Target, a bacterial DUF465 domain-containing protein: MDEDLIAELEEKLIRLREEHQDMDHAIDRVMAQQPIDFVAVQRMKKRKLQLKDMINKIESEMLPDIIA

Starting antibody Fv: VH: EVQLVQSGAEVKKPGASVKVSCKASGYTSDDAFFHWVRQAPGQGLEWIGGIDPEKGKTFYRRKFQGRVTMTADTSTSTVYMELSSLRSEDTAVYYCARPGVFVSDFGYWGQGTLVTVSS VL: DVQVTQSPSSLSASVGDRVTITCRSSESAVDSQGRNLLSWYLHKPGKAPQLLIYEASNRASGVPDRFSGSGSGTDFTLTISSLQPEDFATYYCQQNNKNTATFGQGTKVEIK

Computed backbone of the complex, before any changes:
Amino acid sequence: MDEDLIAELEEKLIRLREEHQDMDHAIDRVMAQQPIDFVAVQRMKKRKLQLKDMINKIESEMLPDIIA
Amino acid sequence: EVQLVQSGAEVKKPGASVKVSCKASGYTSDDAFFHWVRQAPGQGLEWIGGIDPEKGKTFYRRKFQGRVTMTADTSTSTVYMELSSLRSEDTAVYYCARPGVFVSDFGYWGQGTLVTVSS
Amino acid sequence: DVQVTQSPSSLSASVGDRVTITCRSSESAVDSQGRNLLSWYLHKPGKAPQLLIYEASNRASGVPDRFSGSGSGTDFTLTISSLQPEDFATYYCQQNNKNTATFGQGTKVEIK
């Protein structure tokens, strides 16, 4: 795999992981308030899932894949 | 597709407690909230409260505060609602529900559990 | 205290009729992004409730075209354009803005 491509994917992973962590922290802040805005939290959980899916896809692309 | 399967019907006396289970199966990785809703005979739907199994947080309608406890067992994908100090007006069908992946409203529902409170 | 009121409480109609059910909320269903967090459910005896409409006007997956929703703010309408025998049920609106999940009292639709 091209070194420039690997570096680009790694940098994208760093940004996505930061965004995922930021979203998780935002959920915690909303959950710490009373009353809990559970609609807003559910929307944030959707975005967090989308970020996780993007991360998993890139991680899969970076692994050597030997298929017969 | 998400499926919610609830425990069977219960008959209780006034003053007792009841614990209803709701097991989720099928794909779900969004760590969604679970909600409980009941319907007494001849009445409409009434929201009781909910639980976030991932964060371990519960939120109850004020009317039920102090009588309801919701818990989750993430290893079995099961949420529970326990209602204590039962009265005859607690006779109802109890439903668990959760939001769909794309919406904030209750897209998936359990089949319902009839709880009868009679002397 | 959010109060949600449906009208009518019950109605009788024939197959093929156009049915209109209204829902009024004491507080706005509009969230900070301008979405109307108002849903409609169908409920038949012995069955779980079924989501029909979310965010005021969007049909849930698998819901027939004859069901439509409209309205904004505090006033909403569910319309069944041509009533079918399987549409005998009680219909509920739900305002889900912020930390409430308040249901209307229901509208029972009886088929003649």

The site was a mostly helical surface interrupted by a short loop. Target M31, F38, V39 and V41 offered hydrophobic side chains, with acidic D24 and D28, polar Q42, and basic R43, K45 and K48 nearby. Antibody residues are marked heavy or light, unmarked residues belong to the target, and numbering is sequential along each chain. Every structure and every verdict on binding came from computation, with nothing measured.

In round 1, light K98→S scored level with the starting design, which remained the parent sequence. Neither lysine nor serine held a steady target contact from this CDR-L3 position.

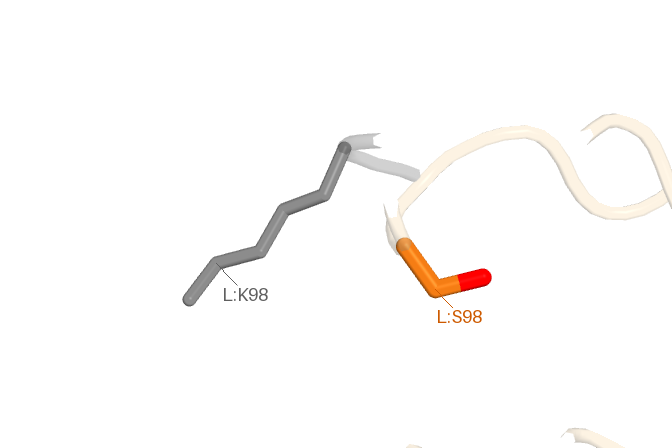
Light K98→S, with the old side chain in gray overlaid on the new in orange; target residues, blue in close-ups, are too distant to appear here. Here and below, any dashes link polar atoms that lie close in one sampled model; the discussion ignores those that don't recur across predictions.

Round 2 tried heavy D31→K and left the prediction essentially unchanged. The CDR-H1 aspartate had a backbone hydrogen bond to K45, whereas lysine only grazed Q42 and K45. A new backbone hydrogen bond between light K98 and target F38 may have offset that loss. The mutation was dropped.

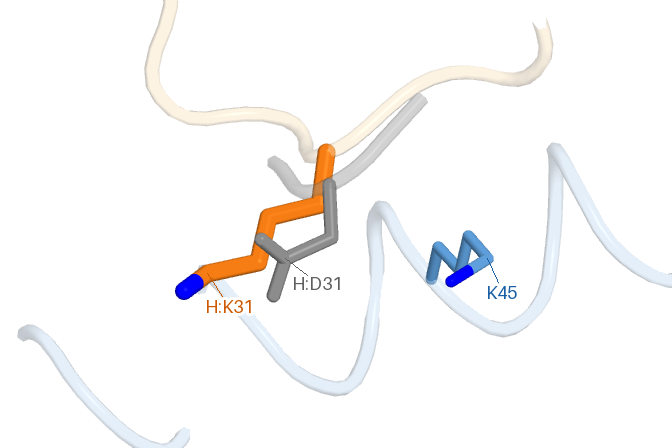
Heavy D31→K beside target K45.

Heavy K55→R + heavy S104→D came out ahead in the prediction in round 3 and became the parent sequence. In CDR-H2, arginine kept lysine's salt bridges to D24 and D28 and its packing against M31, and also reached I27, though it lay near basic K45 as well as K48. In CDR-H3, serine had rested against V39, while aspartate met Q42 through packing and a backbone hydrogen bond. Elsewhere, heavy D31 gained salt bridges to K45 and K48, and heavy E54 lost its bridge to K45. Either mutation could have supplied the gain.

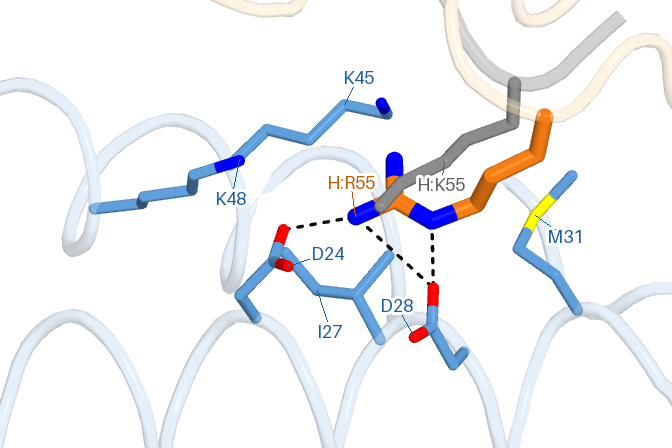
Heavy K55→R among target D24, I27, D28, M31, K45 and K48.

In round 4, heavy D52→S + light T100→L scored far below the parent sequence and was discarded. Heavy D52 had lain against M31 and formed a salt bridge with K45, while light T100 only brushed F38. The variant could not be placed reliably on the target, so its contacts were unknown. Losing the salt bridge was a plausible cause, but the serine was never tested alone.

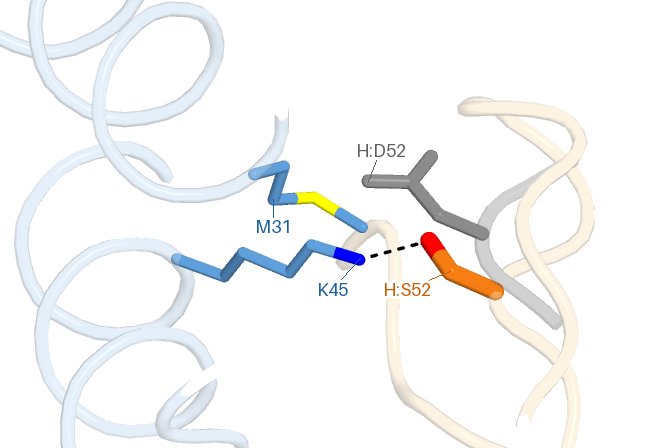
Heavy D52→S with target M31 and K45.

Round 5, heavy D30→F + light N99→V, was predicted to destabilize the complex and was set aside. Heavy D30 had touched L49, but phenylalanine found no steady partner. Valine skimmed P35, I36 and F38 much as asparagine had. Neighboring heavy D31 lost its hydrogen bond and salt bridge to K45, suggesting a disturbed CDR-H1, although either mutation could have been responsible.

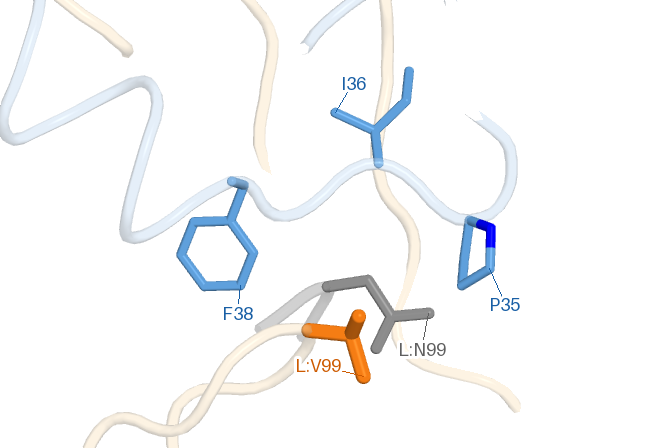
Light N99→V near target P35, I36 and F38.

Heavy F59→Y came out behind in round 6, so phenylalanine stayed. Both rings sat against F38, and tyrosine also reached P35. Target R43 gained salt bridges to heavy D104 and light E55 while losing contact with light Q33. These changes did not explain the decline.

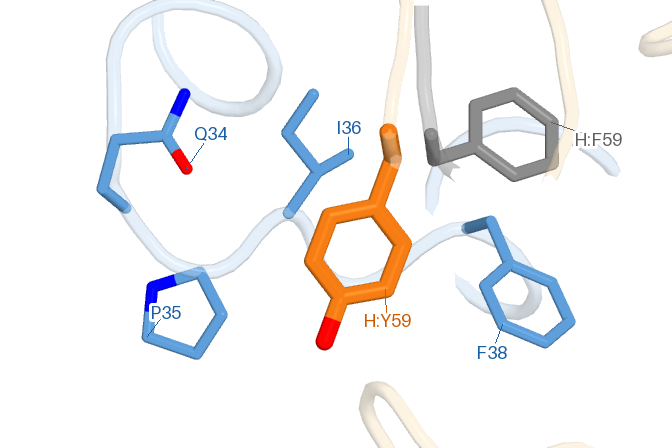
Heavy F59→Y alongside target Q34, P35, I36 and F38.

Round 7 introduced heavy A32→Y, which scored about the same as the parent sequence and was not kept. Alanine had no steady contact, and tyrosine reached L49. Heavy D31 meanwhile lost its backbone hydrogen bond to K45, perhaps cancelling the benefit.

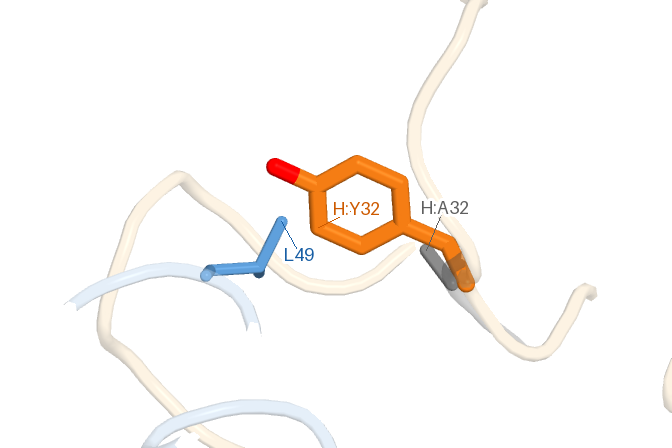
Heavy A32→Y next to target L49.

In round 8, heavy F33→L was predicted to stabilize the complex and was carried forward. Leucine gave up phenylalanine's contact with M31 but kept F38, V41, Q42 and K45, and heavy H35 gained a hydrogen bond to Q42. The smaller hydrophobic side chain may have let CDR-H1 settle more comfortably against the helix.

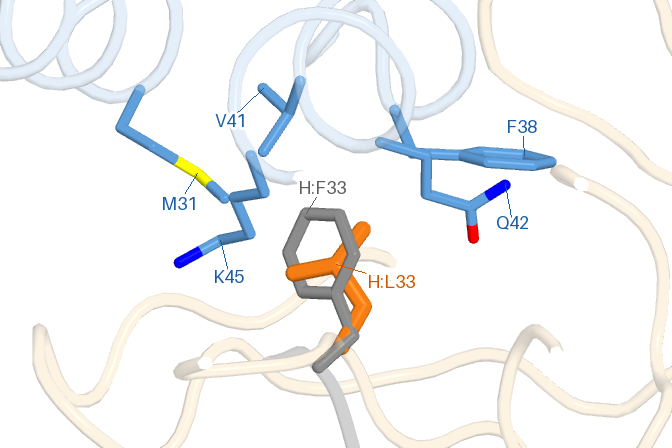
Heavy F33→L amid target M31, F38, V41, Q42 and K45.

Heavy T58→I + light T100→W scored below the parent sequence in round 9 and was dropped. Before and after, the heavy position only grazed I36 and the light position only grazed F38, so the added hydrophobic bulk found little to cover. Light K98 lost a backbone hydrogen bond with V39, but salt bridges formed elsewhere, leaving the cause unclear.

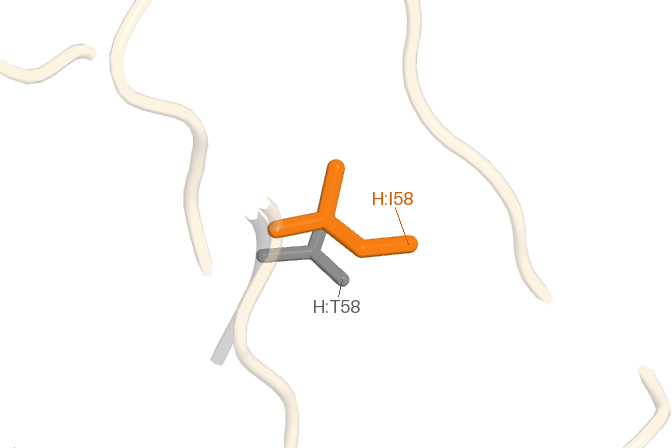
Heavy T58→I, with no target residue near enough to draw.

Round 10 combined heavy A32→Y + heavy P99→F, which came out ahead and became the parent sequence. Where alanine had brushed K45, tyrosine lay against Q42 and K46. Proline in CDR-H3 had contacted Q42 alone, while phenylalanine also covered F38 and V39, suitable partners for an aromatic ring. Heavy D31 and heavy L33 gained backbone hydrogen bonds to Q42, though the former lost its salt bridges. The tyrosine's neutral result in round 7 pointed toward phenylalanine or the combination, but that test had used an earlier parent sequence.

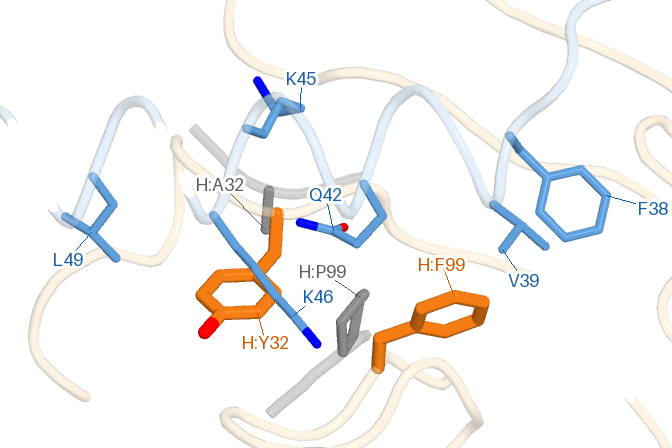
Heavy A32→Y + heavy P99→F against target F38, V39, Q42, K45, K46 and L49.

Light N96→L + light T100→L made no appreciable difference to the prediction in round 11, and the parent sequence stood. Light L96 covered F38 and V39 as asparagine had, and light L100 remained at the fringe of F38. Heavy F99 lost contact with F38 and V39, suggesting competition for the same surface. Tolerance of light T100→L here also cast more suspicion on heavy D52→S in round 4.

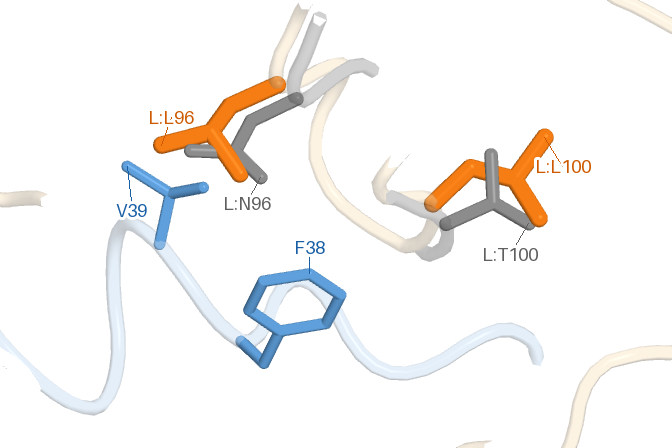
Light N96→L + light T100→L with target F38 and V39.

In round 12, light N96→L + light N99→D scored on a par with the parent sequence and was not adopted. Leucine retained the contacts with F38 and V39, and aspartate retained the one with P35. Heavy F99 again lost its hydrophobic partners.

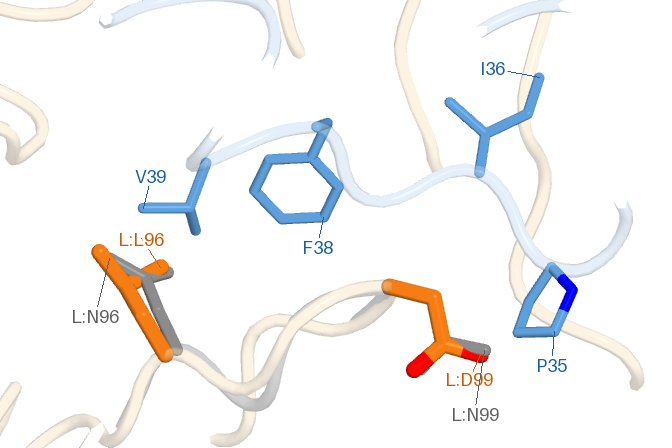
Light N96→L + light N99→D near target P35, I36, F38 and V39.

Round 13 tested light N96→L alone, and the prediction held steady, as did the parent sequence. Leucine met the same F38 and V39 as asparagine, while heavy F99 and light L37 lost V39. It appeared to redistribute packing without adding any.

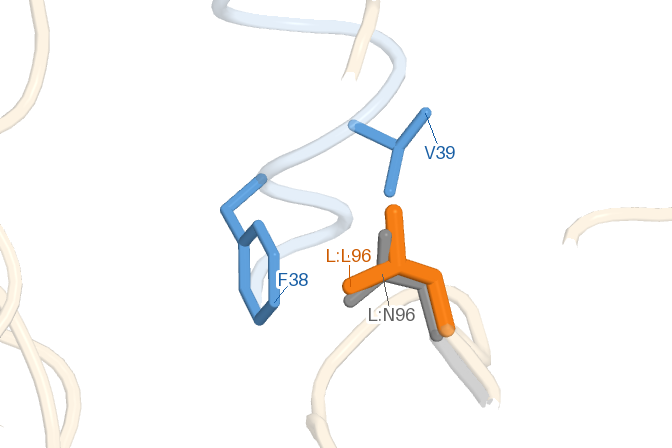
Light N96→L beside target F38 and V39.

Heavy D31→Y + heavy R55→K roughly tied with the parent sequence in round 14 and was not retained. Tyrosine kept aspartate's backbone hydrogen bond to Q42 and contact with L49, and added K48. Lysine lost arginine's hydrogen bond to the D24 backbone but preserved the salt bridges to D24 and D28 and the packing against I27. Either basic residue seemed workable, unless the two mutations offset each other.

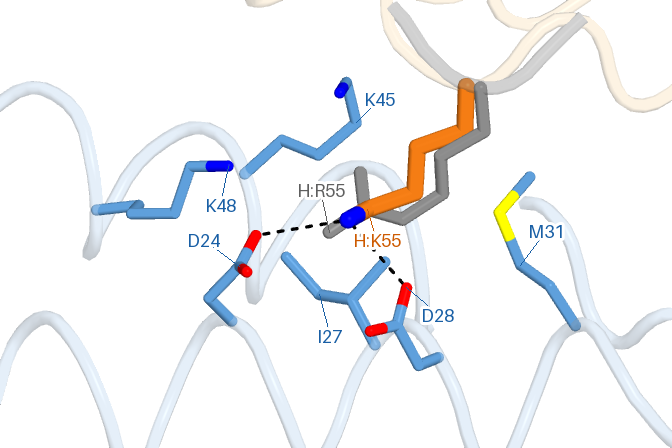
Heavy R55→K among target D24, I27, D28, M31, K45 and K48.

In round 15, light N99→D came out about even with the parent sequence and was left out. Aspartate kept the P35 contact and added packing and a backbone hydrogen bond with I36. Light K98 gained a salt bridge to D37, while heavy F59 lost I36. The extra contacts brought no clear predicted benefit.

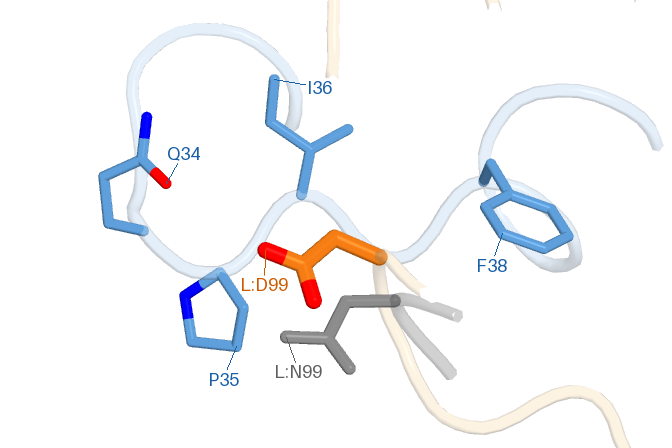
Light N99→D alongside target Q34, P35, I36 and F38.

The best design came from round 10 and scored far above the start in the prediction. It carried heavy A32→Y + heavy F33→L + heavy K55→R + heavy P99→F + heavy S104→D, with the light chain unchanged.

Final sequence: VH: EVQLVQSGAEVKKPGASVKVSCKASGYTSDDYLFHWVRQAPGQGLEWIGGIDPERGKTFYRRKFQGRVTMTADTSTSTVYMELSSLRSEDTAVYYCARFGVFVDDFGYWGQGTLVTVSS VL: DVQVTQSPSSLSASVGDRVTITCRSSESAVDSQGRNLLSWYLHKPGKAPQLLIYEASNRASGVPDRFSGSGSGTDFTLTISSLQPEDFATYYCQQNNKNTATFGQGTKVEIK

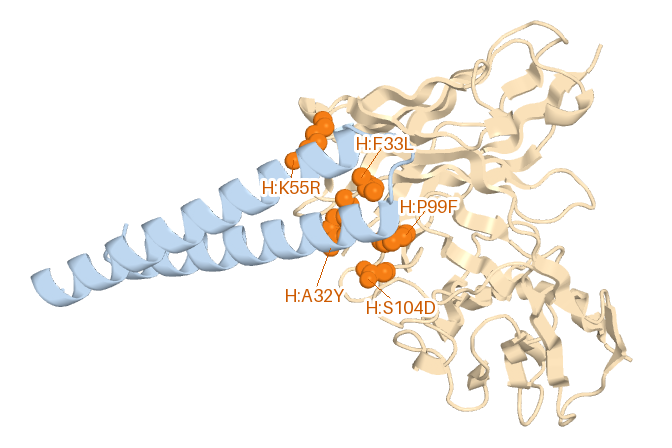
The final complex, with the target in pale blue, the antibody in pale orange and the mutated side chains as orange spheres.

Overall, the predictions favored hydrophobic cover over target F38, V39 and V41. Heavy L33, the only improvement isolated as a single mutation, shared that surface with heavy H35, heavy W47, heavy F59, heavy F99, light L37 and light N96. Heavy Y32, adopted together with heavy F99, added aromatic packing against Q42 and K46, which also took backbone hydrogen bonds from CDR-H1 and CDR-H3 respectively.

Around that core, the favored designs matched charges: a basic side chain at heavy 55 for D24 and D28, acids at heavy 52 and heavy 54 for K45, and aspartate at heavy 104 for R43 and K46. The predictions argued against tyrosine at heavy 59 and, on evidence from paired mutations only, against removing the acid at heavy 52 or adding hydrophobic side chains at the rim where they found little target surface. No variant with a CDR-L3 mutation improved predicted binding.